# Side-chain edits in a minibinder against a DUF2442 domain-containing protein

Target, a bacterial DUF2442 domain-containing protein: MNFSEIPRAKKIEIKDDRLIVELVDGRILIVPLVWYPRLWHATPEERKQFELLADGEIIHWPLIDEDLSVEGLLAGRRSGESPESFSKWRKSRSGRETSDQKMEPDTLIGSG

Starting design, a 66-residue minibinder: PELYYFLFMPREKEDGTPFEVLYLIVKDGNELYFDAYKLEGGKVEKVNAEDYVDDEVINLVEDALQ

Modelled complex:
Amino acid sequence: MNFSEIPRAKKIEIKDDRLIVELVDGRILIVPLVWYPRLWHATPEERKQFELLADGEIIHWPLIDEDLSVEGLLAGRRSGESPESFSKWRKSRSGRETSDQKMEPDTLIGSG
Amino acid sequence: PELYYFLFMPREKEDGTPFEVLYLIVKDGNELYFDAYKLEGGKVEKVNAEDYVDDEVINLVEDALQ
């Protein structure tokens, strides 16, 4: 196995509570979805609408304005978004989505 | 050919203290081979995979990219 090139995604799947990424070089990366609060709270339609940028180095979800680098995923990097930024994002979208407004995700408090 | 998995899994000690395990998994046909590394406080320690592999880990690997 040769991993000398920049890691690039070719296939993305979100299943249950995991983000699954198949890389061009054959590796399969599996990370907890809760590490990325926007993805965790997104609808199935928002999750399905992604695009690969920079030849697969970046995964972008336009409907939730989220970018994840494959290098960062391989390093175990979580979302760096502040609680304030996340809260603002949730409020800006709640007029368009009616589900789950009553529930607060426990994993955002006290989790790294 | 072999398939290589990188699986990050949140775990808890018996007292509820959080840590993570990184599993490096090779799938060769129907056989799965595991290495496991405990990640805590910025330290990495290789651990006995038999102590950390359970049905959840196996199901995640077998269900990935179905």
């Amino acid at each position: 196995m040769n991993f000398s090139e920049i890691p690039r995604a070719k296939k993305i799947e979100i299943k249950d509570d995991r983000l699954i990424v198949e890389l061009v070089d054959g590796r399969i990366l599996i990370v907890p979805l809760v590490w990325y609060p926007r993805l965790w709270h997104a609808t199935p339609e928002e999750r399905k609408q992604f695009e690969l940028l920079a030849d697969g180095e970046i995964i972008h979800w336009p409907l939730i304005d989220e970018d994840l680098s494959v290098e960062g995923l391989l390093a175990g990097r979580r979302s760096g978004e502040s609680p304030e930024s996340f809260s603002k994002w949730r409020k800006s979208r709640s007029g368009r989505e009616t589900s789950d407004q009553k529930m607060e995700p426990d994993t955002l408090i006290g989790s790294g | 050919p072999e398939l290589y998995y990188f699986l990050f899994m949140p775990r808890e000690k018996e007292d509820g203290t959080p840590f993570e395990v990184l599993y490096l998994i090779v799938k060769d046909g129907n056989e799965l081979y595991f290495d496991a590394y405990k990640l805590e406080g910025g330290k990495v320690e290789k651990v006995n995979a038999e102590d950390y592999v359970d049905d959840e880990v196996i199901n995640l690997v077998e269900d990935a990219l179905q």

The site centres on a target strand running from G26 to P32. The binder's first strand pairs with it, forming backbone hydrogen bonds from Y4, F6 and F8 to target I28 and I30. Binder F6 and F8 meet a largely hydrophobic surface made of target L29, V31, W35 and L74, with target R78 nearby. The binder's helix lies across target I20 and reaches the charged target residues K15 and R18.

All structures and effects described here are computational predictions, and none has been confirmed by experiment. Each mutant is made from, and compared with, the best design so far, called the incumbent.

## E56N

When E56N is introduced into the starting design, predicted binding is weakened. E56, on the binder's helix, forms a salt bridge with target R18. Asparagine is shorter and uncharged, so loss of that pairing is a plausible cause, although the mutant cannot be placed reliably on the target. E56 is retained.

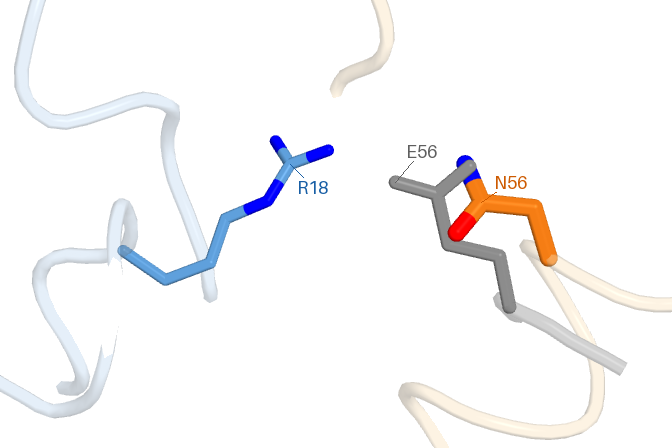
E56N beside target R18, with the old side chain in gray, the new one in orange and the target in blue. These views use one predicted model apiece and draw its polar contacts as dashes; the description keeps to bonds found in a majority of the models.

## F8A

The edit F8A greatly weakens predicted affinity. In the first strand, F8 rests against target L29, V31, W35, L74 and G76. The mutant has no dependable pose, but a methyl group would presumably leave most of this broad hydrophobic patch uncovered. The starting design remains the incumbent.

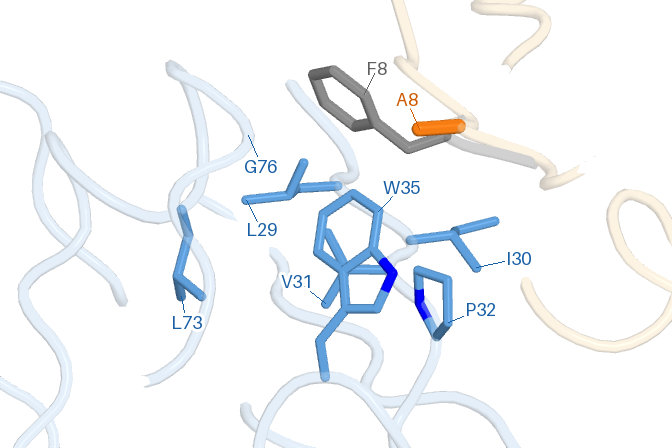
F8A laid onto the earlier design's pose, among target L29, V31, W35 and G76.

## F6I

Provided F6I is present, the binder's hold on the target is expected to tighten greatly. F6, in the middle of the paired strand, touches target R27, L29 and L74. Isoleucine keeps the backbone hydrogen bonds to target I28 and I30 but here packs only against target L29, and binder Y4 loses its contact with target M1.

These reduced contacts do not explain the gain. One possibility is that isoleucine, being β-branched, favors the strand conformation while still covering target L29. The mutant becomes the incumbent.

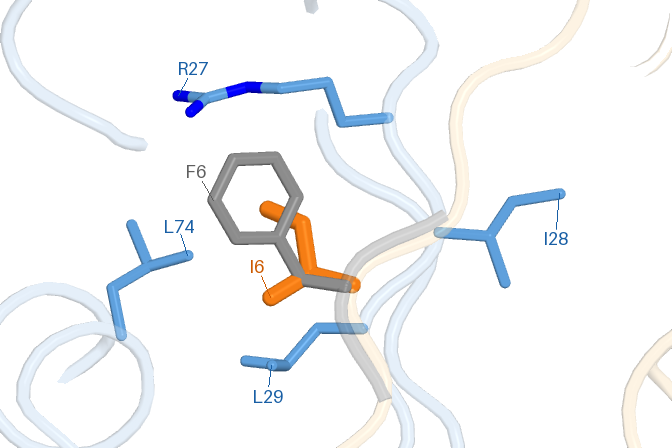
F6I with target R27, I28, L29 and L74.

## Y4Q

After Y4Q, the binder is predicted to hold the target about as tightly as the incumbent does. Glutamine gives up the tyrosine's packing against target R27 but preserves the backbone hydrogen bond to target I28. The ring therefore seems to add little at this end of the strand. With nothing gained, Y4 stays.

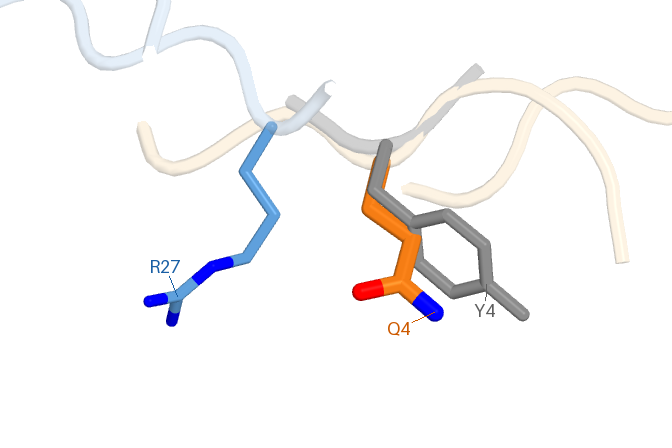
Y4Q beside target R27.

## F8M

When F8M is introduced into the incumbent, modelled binding is much weaker. The phenylalanine covers target L29, V31, W35 and G76, whereas no trustworthy arrangement emerges for methionine. Hydrophobicity alone appears insufficient, perhaps because a thin, flexible chain cannot replace the broad face of a ring. The edit is dropped.

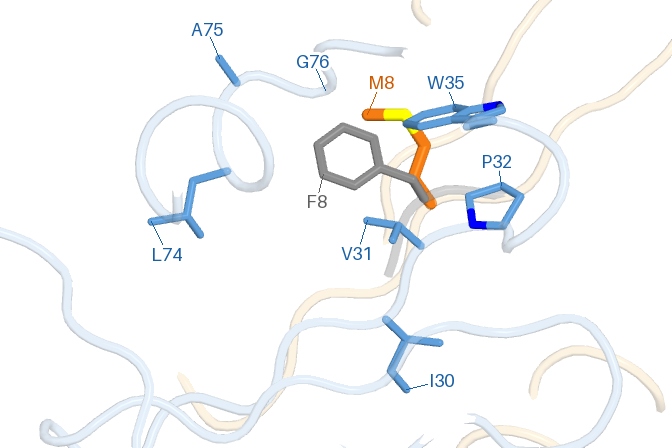
F8M laid onto the earlier design's pose, near target V31, W35, L74 and G76.

## E20Y

The edit E20Y sharply lowers computed affinity. From the binder's second strand, E20 leans on target W35 and forms a salt bridge with target R78. Tyrosine both removes the charge and adds a bulky ring, and with the mutant's placement uncertain, this comparison cannot separate the two effects. E20 is kept.

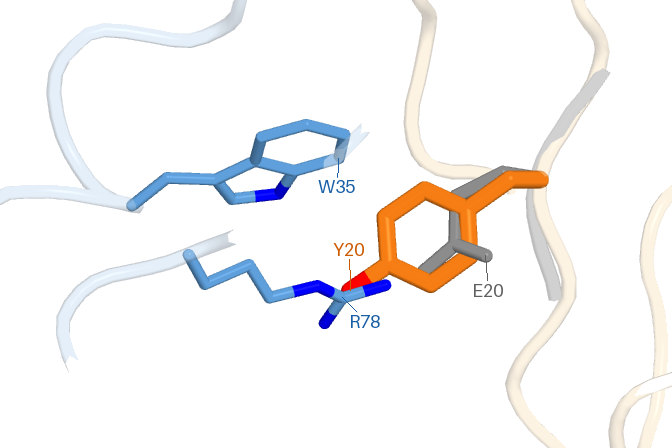
E20Y laid onto the earlier design's pose, with target W35 and R78.

## E56L

With E56L present, the binder's hold is expected to loosen greatly. In the incumbent, E56 only grazes target R18, and leucine makes no lasting target contact. So small a change in contacts hardly accounts for the loss. Since asparagine also fares poorly, the negative charge may matter through longer-range attraction to the arginine. The incumbent stands.

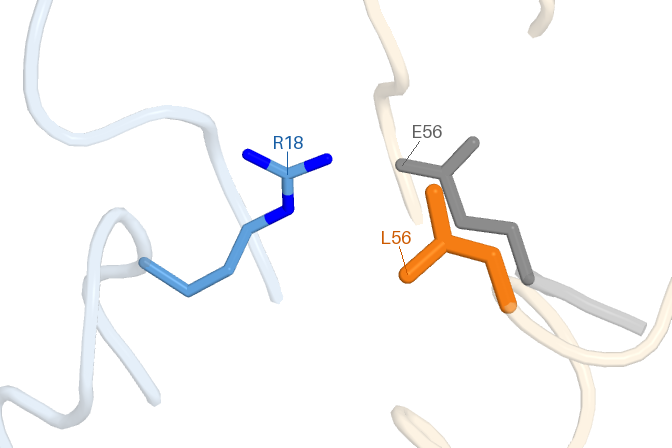
E56L near target R18.

## I6V

After I6V, the binder is predicted to hold the target far more loosely than the incumbent does. I6 lies against target L29 in the hydrogen-bonded stretch of the strand, while the valine mutant finds no convincing pose. Valine is also β-branched but has one carbon fewer, which suggests that this position needs reach as well as branching. I6 is retained.

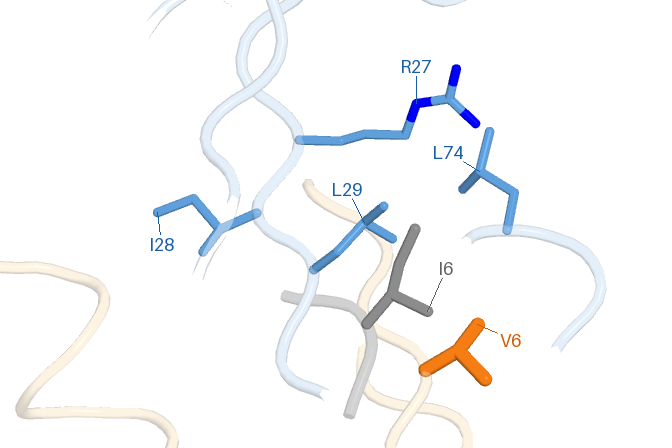
I6V with target R27, I28, L29 and L74.

## Y4I and D63Y

When Y4I and D63Y are introduced together, predicted binding is greatly weakened. In the incumbent, Y4 touches target R27 and pairs with the backbone of target I28, while D63, on the helix, hydrogen-bonds through its backbone to target K15. The mutant's contacts cannot be established, and neither edit can be singled out. Both are discarded.

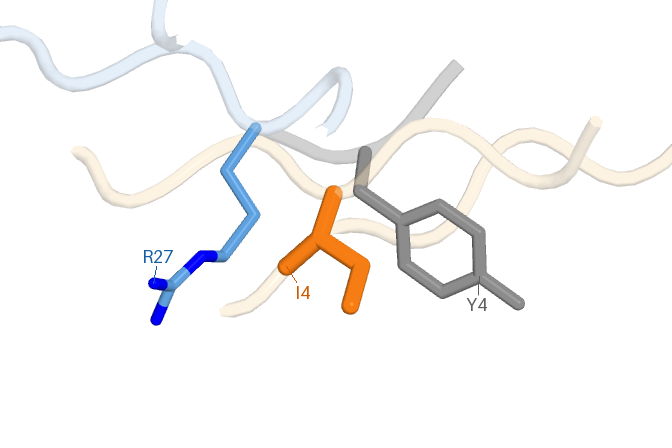
Y4I beside target R27.

## F8W and I60 in place of L60

The pair F8W and L60I improves predicted affinity. W8 keeps the backbone bond to target I30 and the packing on target V31, W35 and G76. It leaves target L29, reaches target L74 and A75, and forms a hydrogen bond to the backbone of target L74. On the helix, I60 keeps the leucine's contact with target R18 and adds target I30, while binder D63 now sits near the like-charged target D16.

An indole plausibly suits this patch because it offers both a wider ring and an NH donor, but the gain cannot be assigned to either edit alone. Both are carried forward.

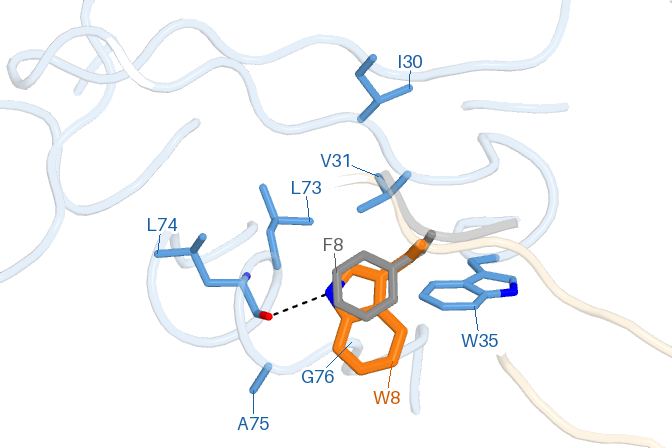
F8W among target V31, W35, L74, A75 and G76.

## E20W and I60G

Provided E20W and I60G are present, the modelled hold loosens greatly. The incumbent sets E20 against target W35 and R78, and I60 against target R18 and I30; the mutant's position is unresolved. Tryptophan may crowd the first site, while glycine removes a packing side chain and tends to destabilize helices. Either could be responsible, and neither is kept.

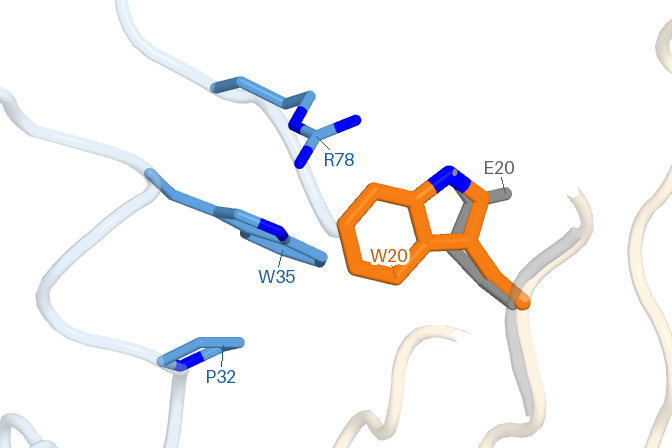
E20W laid onto the earlier design's pose, with target P32, W35 and R78.

## Y4D

After Y4D, the binder is predicted to hold on more loosely than the incumbent does. The backbone bond to target I28 survives, and binder L3 and A64 even gain contacts with target R27 and I30, respectively. The contacts thus leave the loss unexplained. Aspartate suits strands less well than tyrosine or the tolerated glutamine, which may be the reason. Y4 remains.

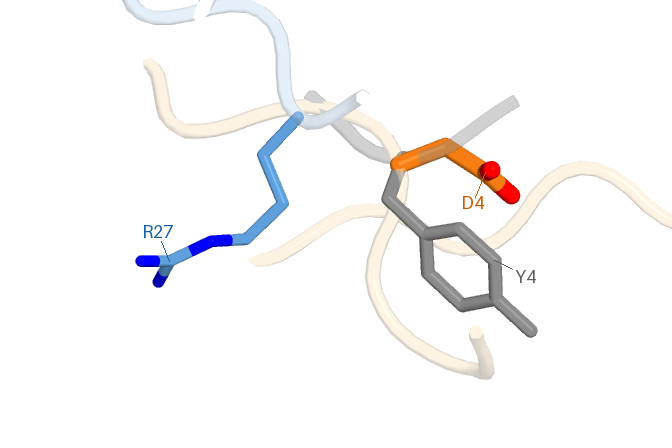
Y4D beside target R27.

## I60Y

When I60Y is introduced, computed binding is much weaker. Tyrosine still packs against target R18 and adds a hydrogen bond to target D17, but it loses the isoleucine's contact with target I30. The large ring probably fits poorly between the helix and the target's sheet, at a cost that the new polar bond does not repay. I60 is retained.

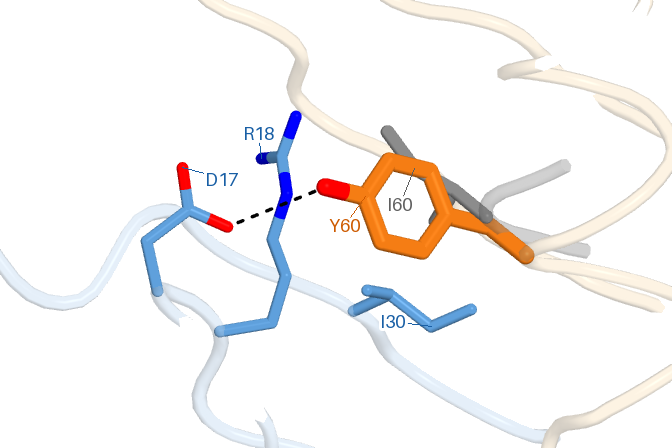
I60Y with target D17, R18 and I30.

## I6F and I60E

Together, I6F and I60E severely weaken predicted affinity, and the binder adopts a different pose. In the incumbent, I6 touches target R27, L29 and L74 and pairs with the target strand. The restored phenylalanine instead meets target P37, S82, P83 and F86, while E60 has no stable contact to replace those with target R18 and I30. This agrees with the earlier preference for I6, although the glutamate may contribute. Both edits are dropped.

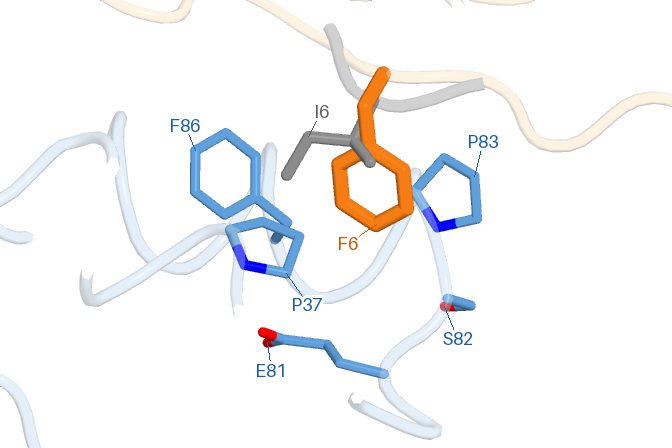
I6F with the old binder laid onto the new pose, near target P37, S82, P83 and F86.

## I60K and D63L

With I60K and D63L present, the binder's hold is expected to loosen greatly. Before the edits, I60 rests on target R18 and I30, and D63 lies by target K15 and D16; afterwards, no reliable pose is found. Leucine should relieve any repulsion from target D16, but lysine would bring a positive charge beside target R18. Their separate effects are unknown, and the incumbent stands.

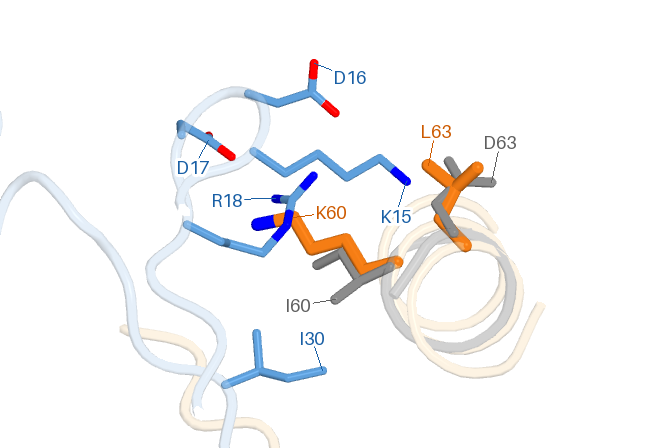
I60K and D63L laid onto the earlier design's pose, with target K15, D16, R18 and I30.

## Y5I

After Y5I, the binder is predicted to hold the target more tightly than the incumbent does. Position 5 projects from the opposite face of the strand to I6 and W8. Tyrosine touches only target I28, whereas isoleucine spans target I28 and I30. On the helix, A64 gains contact with target I30 as I60 loses it. A branched aliphatic side chain probably nests better between the target's isoleucines. This mutant becomes the incumbent.

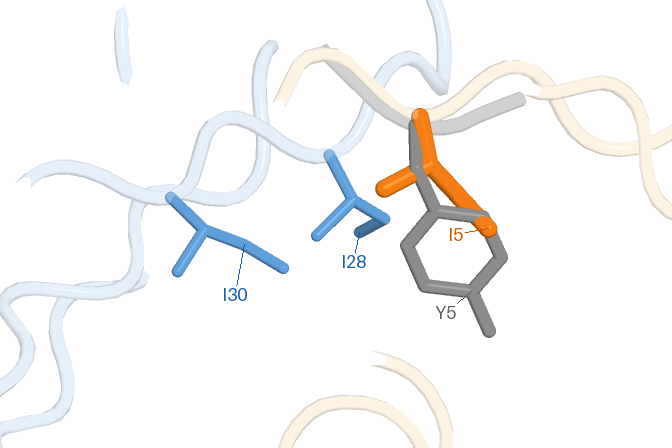
Y5I with target I28 and I30.

## E20Q

When E20Q is introduced, predicted binding is essentially unchanged. Glutamine keeps the packing against target W35 but loses the salt bridge to target R78. The charge thus appears dispensable, which points to bulk or shape as the likelier problem with tyrosine here. The incumbent keeps E20.

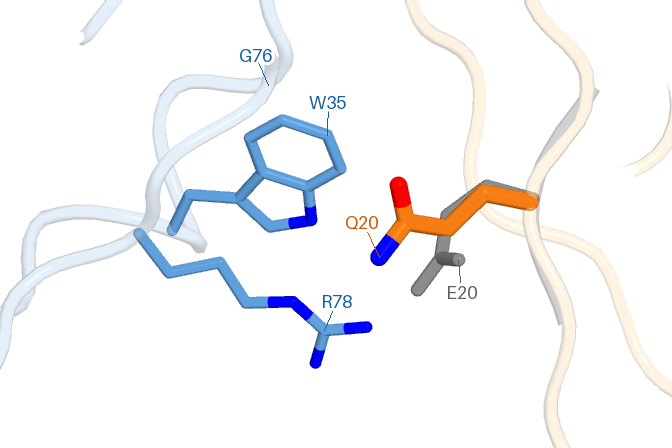
E20Q with target W35, G76 and R78.

## I60R and L65E

The pair I60R and L65E weakens computed affinity. R60 forms a salt bridge with target D17, but its packing on target R18 brings positive charges together. E65 loses the leucine's glancing contact with target I28. Elsewhere, binder D63 trades its backbone bond to target K15 for a salt bridge, and binder A64 gains contact with target I28 as I5 loses it. Repulsion and altered packing may outweigh the new ion pairs, though neither edit is isolated. Neither is kept.

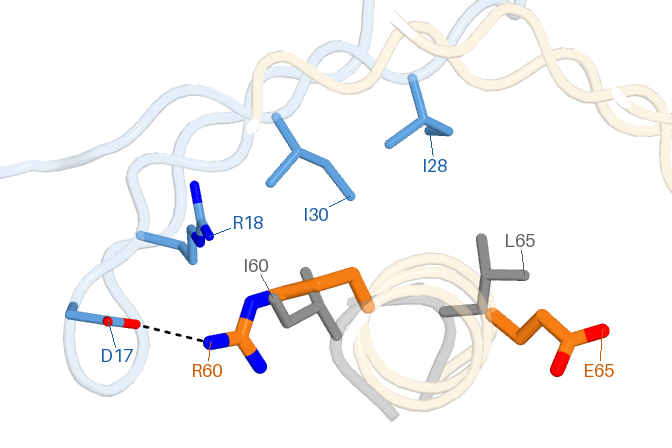
I60R and L65E with target D17, R18, I28 and I30.

## I5V and V61K

Provided I5V and V61K are present, the modelled hold loosens greatly. V5 only brushes target I28 and I30, and K61, on the helix, loses the valine's faint contact with target I30. Binder I60 regains target I30, but D63 loses its bond to target K15 and A64 leaves target I20. Thinner strand packing, a helix disturbed by lysine, or both may be responsible. The incumbent stands.

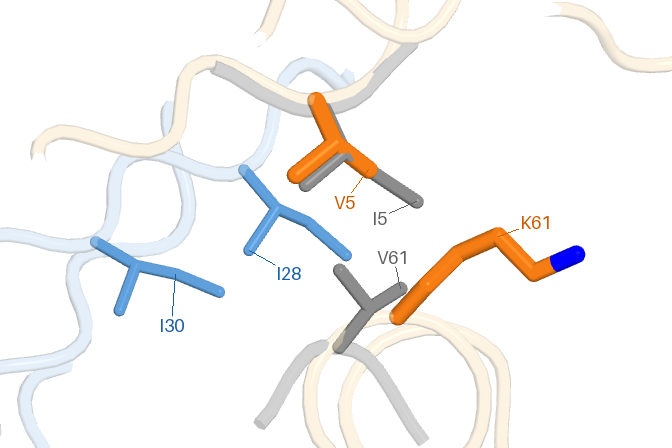
I5V and V61K with target I28 and I30.

## Y5I, F6I, F8W and L60I combined

The best design in the series carries Y5I, F6I, F8W and L60I. It is predicted to bind far better than the starting design, and its interface is modelled with confidence.

Final sequence: PELYIILWMPREKEDGTPFEVLYLIVKDGNELYFDAYKLEGGKVEKVNAEDYVDDEVINIVEDALQ

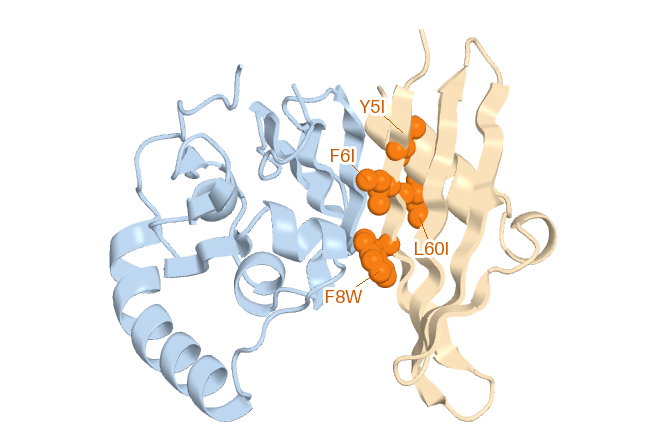
The final complex, with the target in pale blue, the binder in pale orange and the side chains changed by Y5I, F6I, F8W and L60I as orange spheres.

The predictions favor a binder whose residues 4 to 8 pair as a strand with target I28 and I30 and carry closely fitted hydrophobic side chains. Isoleucine is preferred at position 5, over target I28 and I30, and at position 6, against target L29, where both phenylalanine and valine fare much worse. Position 8 calls for an aromatic ring near target V31 and W35, with alanine and methionine poor substitutes. Tryptophan there, together with isoleucine at position 60, is the best combination examined.

Around this strand, the predictions favor a medium-sized aliphatic residue at position 60 and glutamate at position 56, both near target R18. Position 20 accepts glutamate or glutamine against target W35, and position 4 accepts tyrosine or glutamine. The predictions disfavor aspartate at position 4 and tyrosine at position 20 or 60. Glycine or a charge at position 60 also looks unpromising, although each was examined only alongside another edit.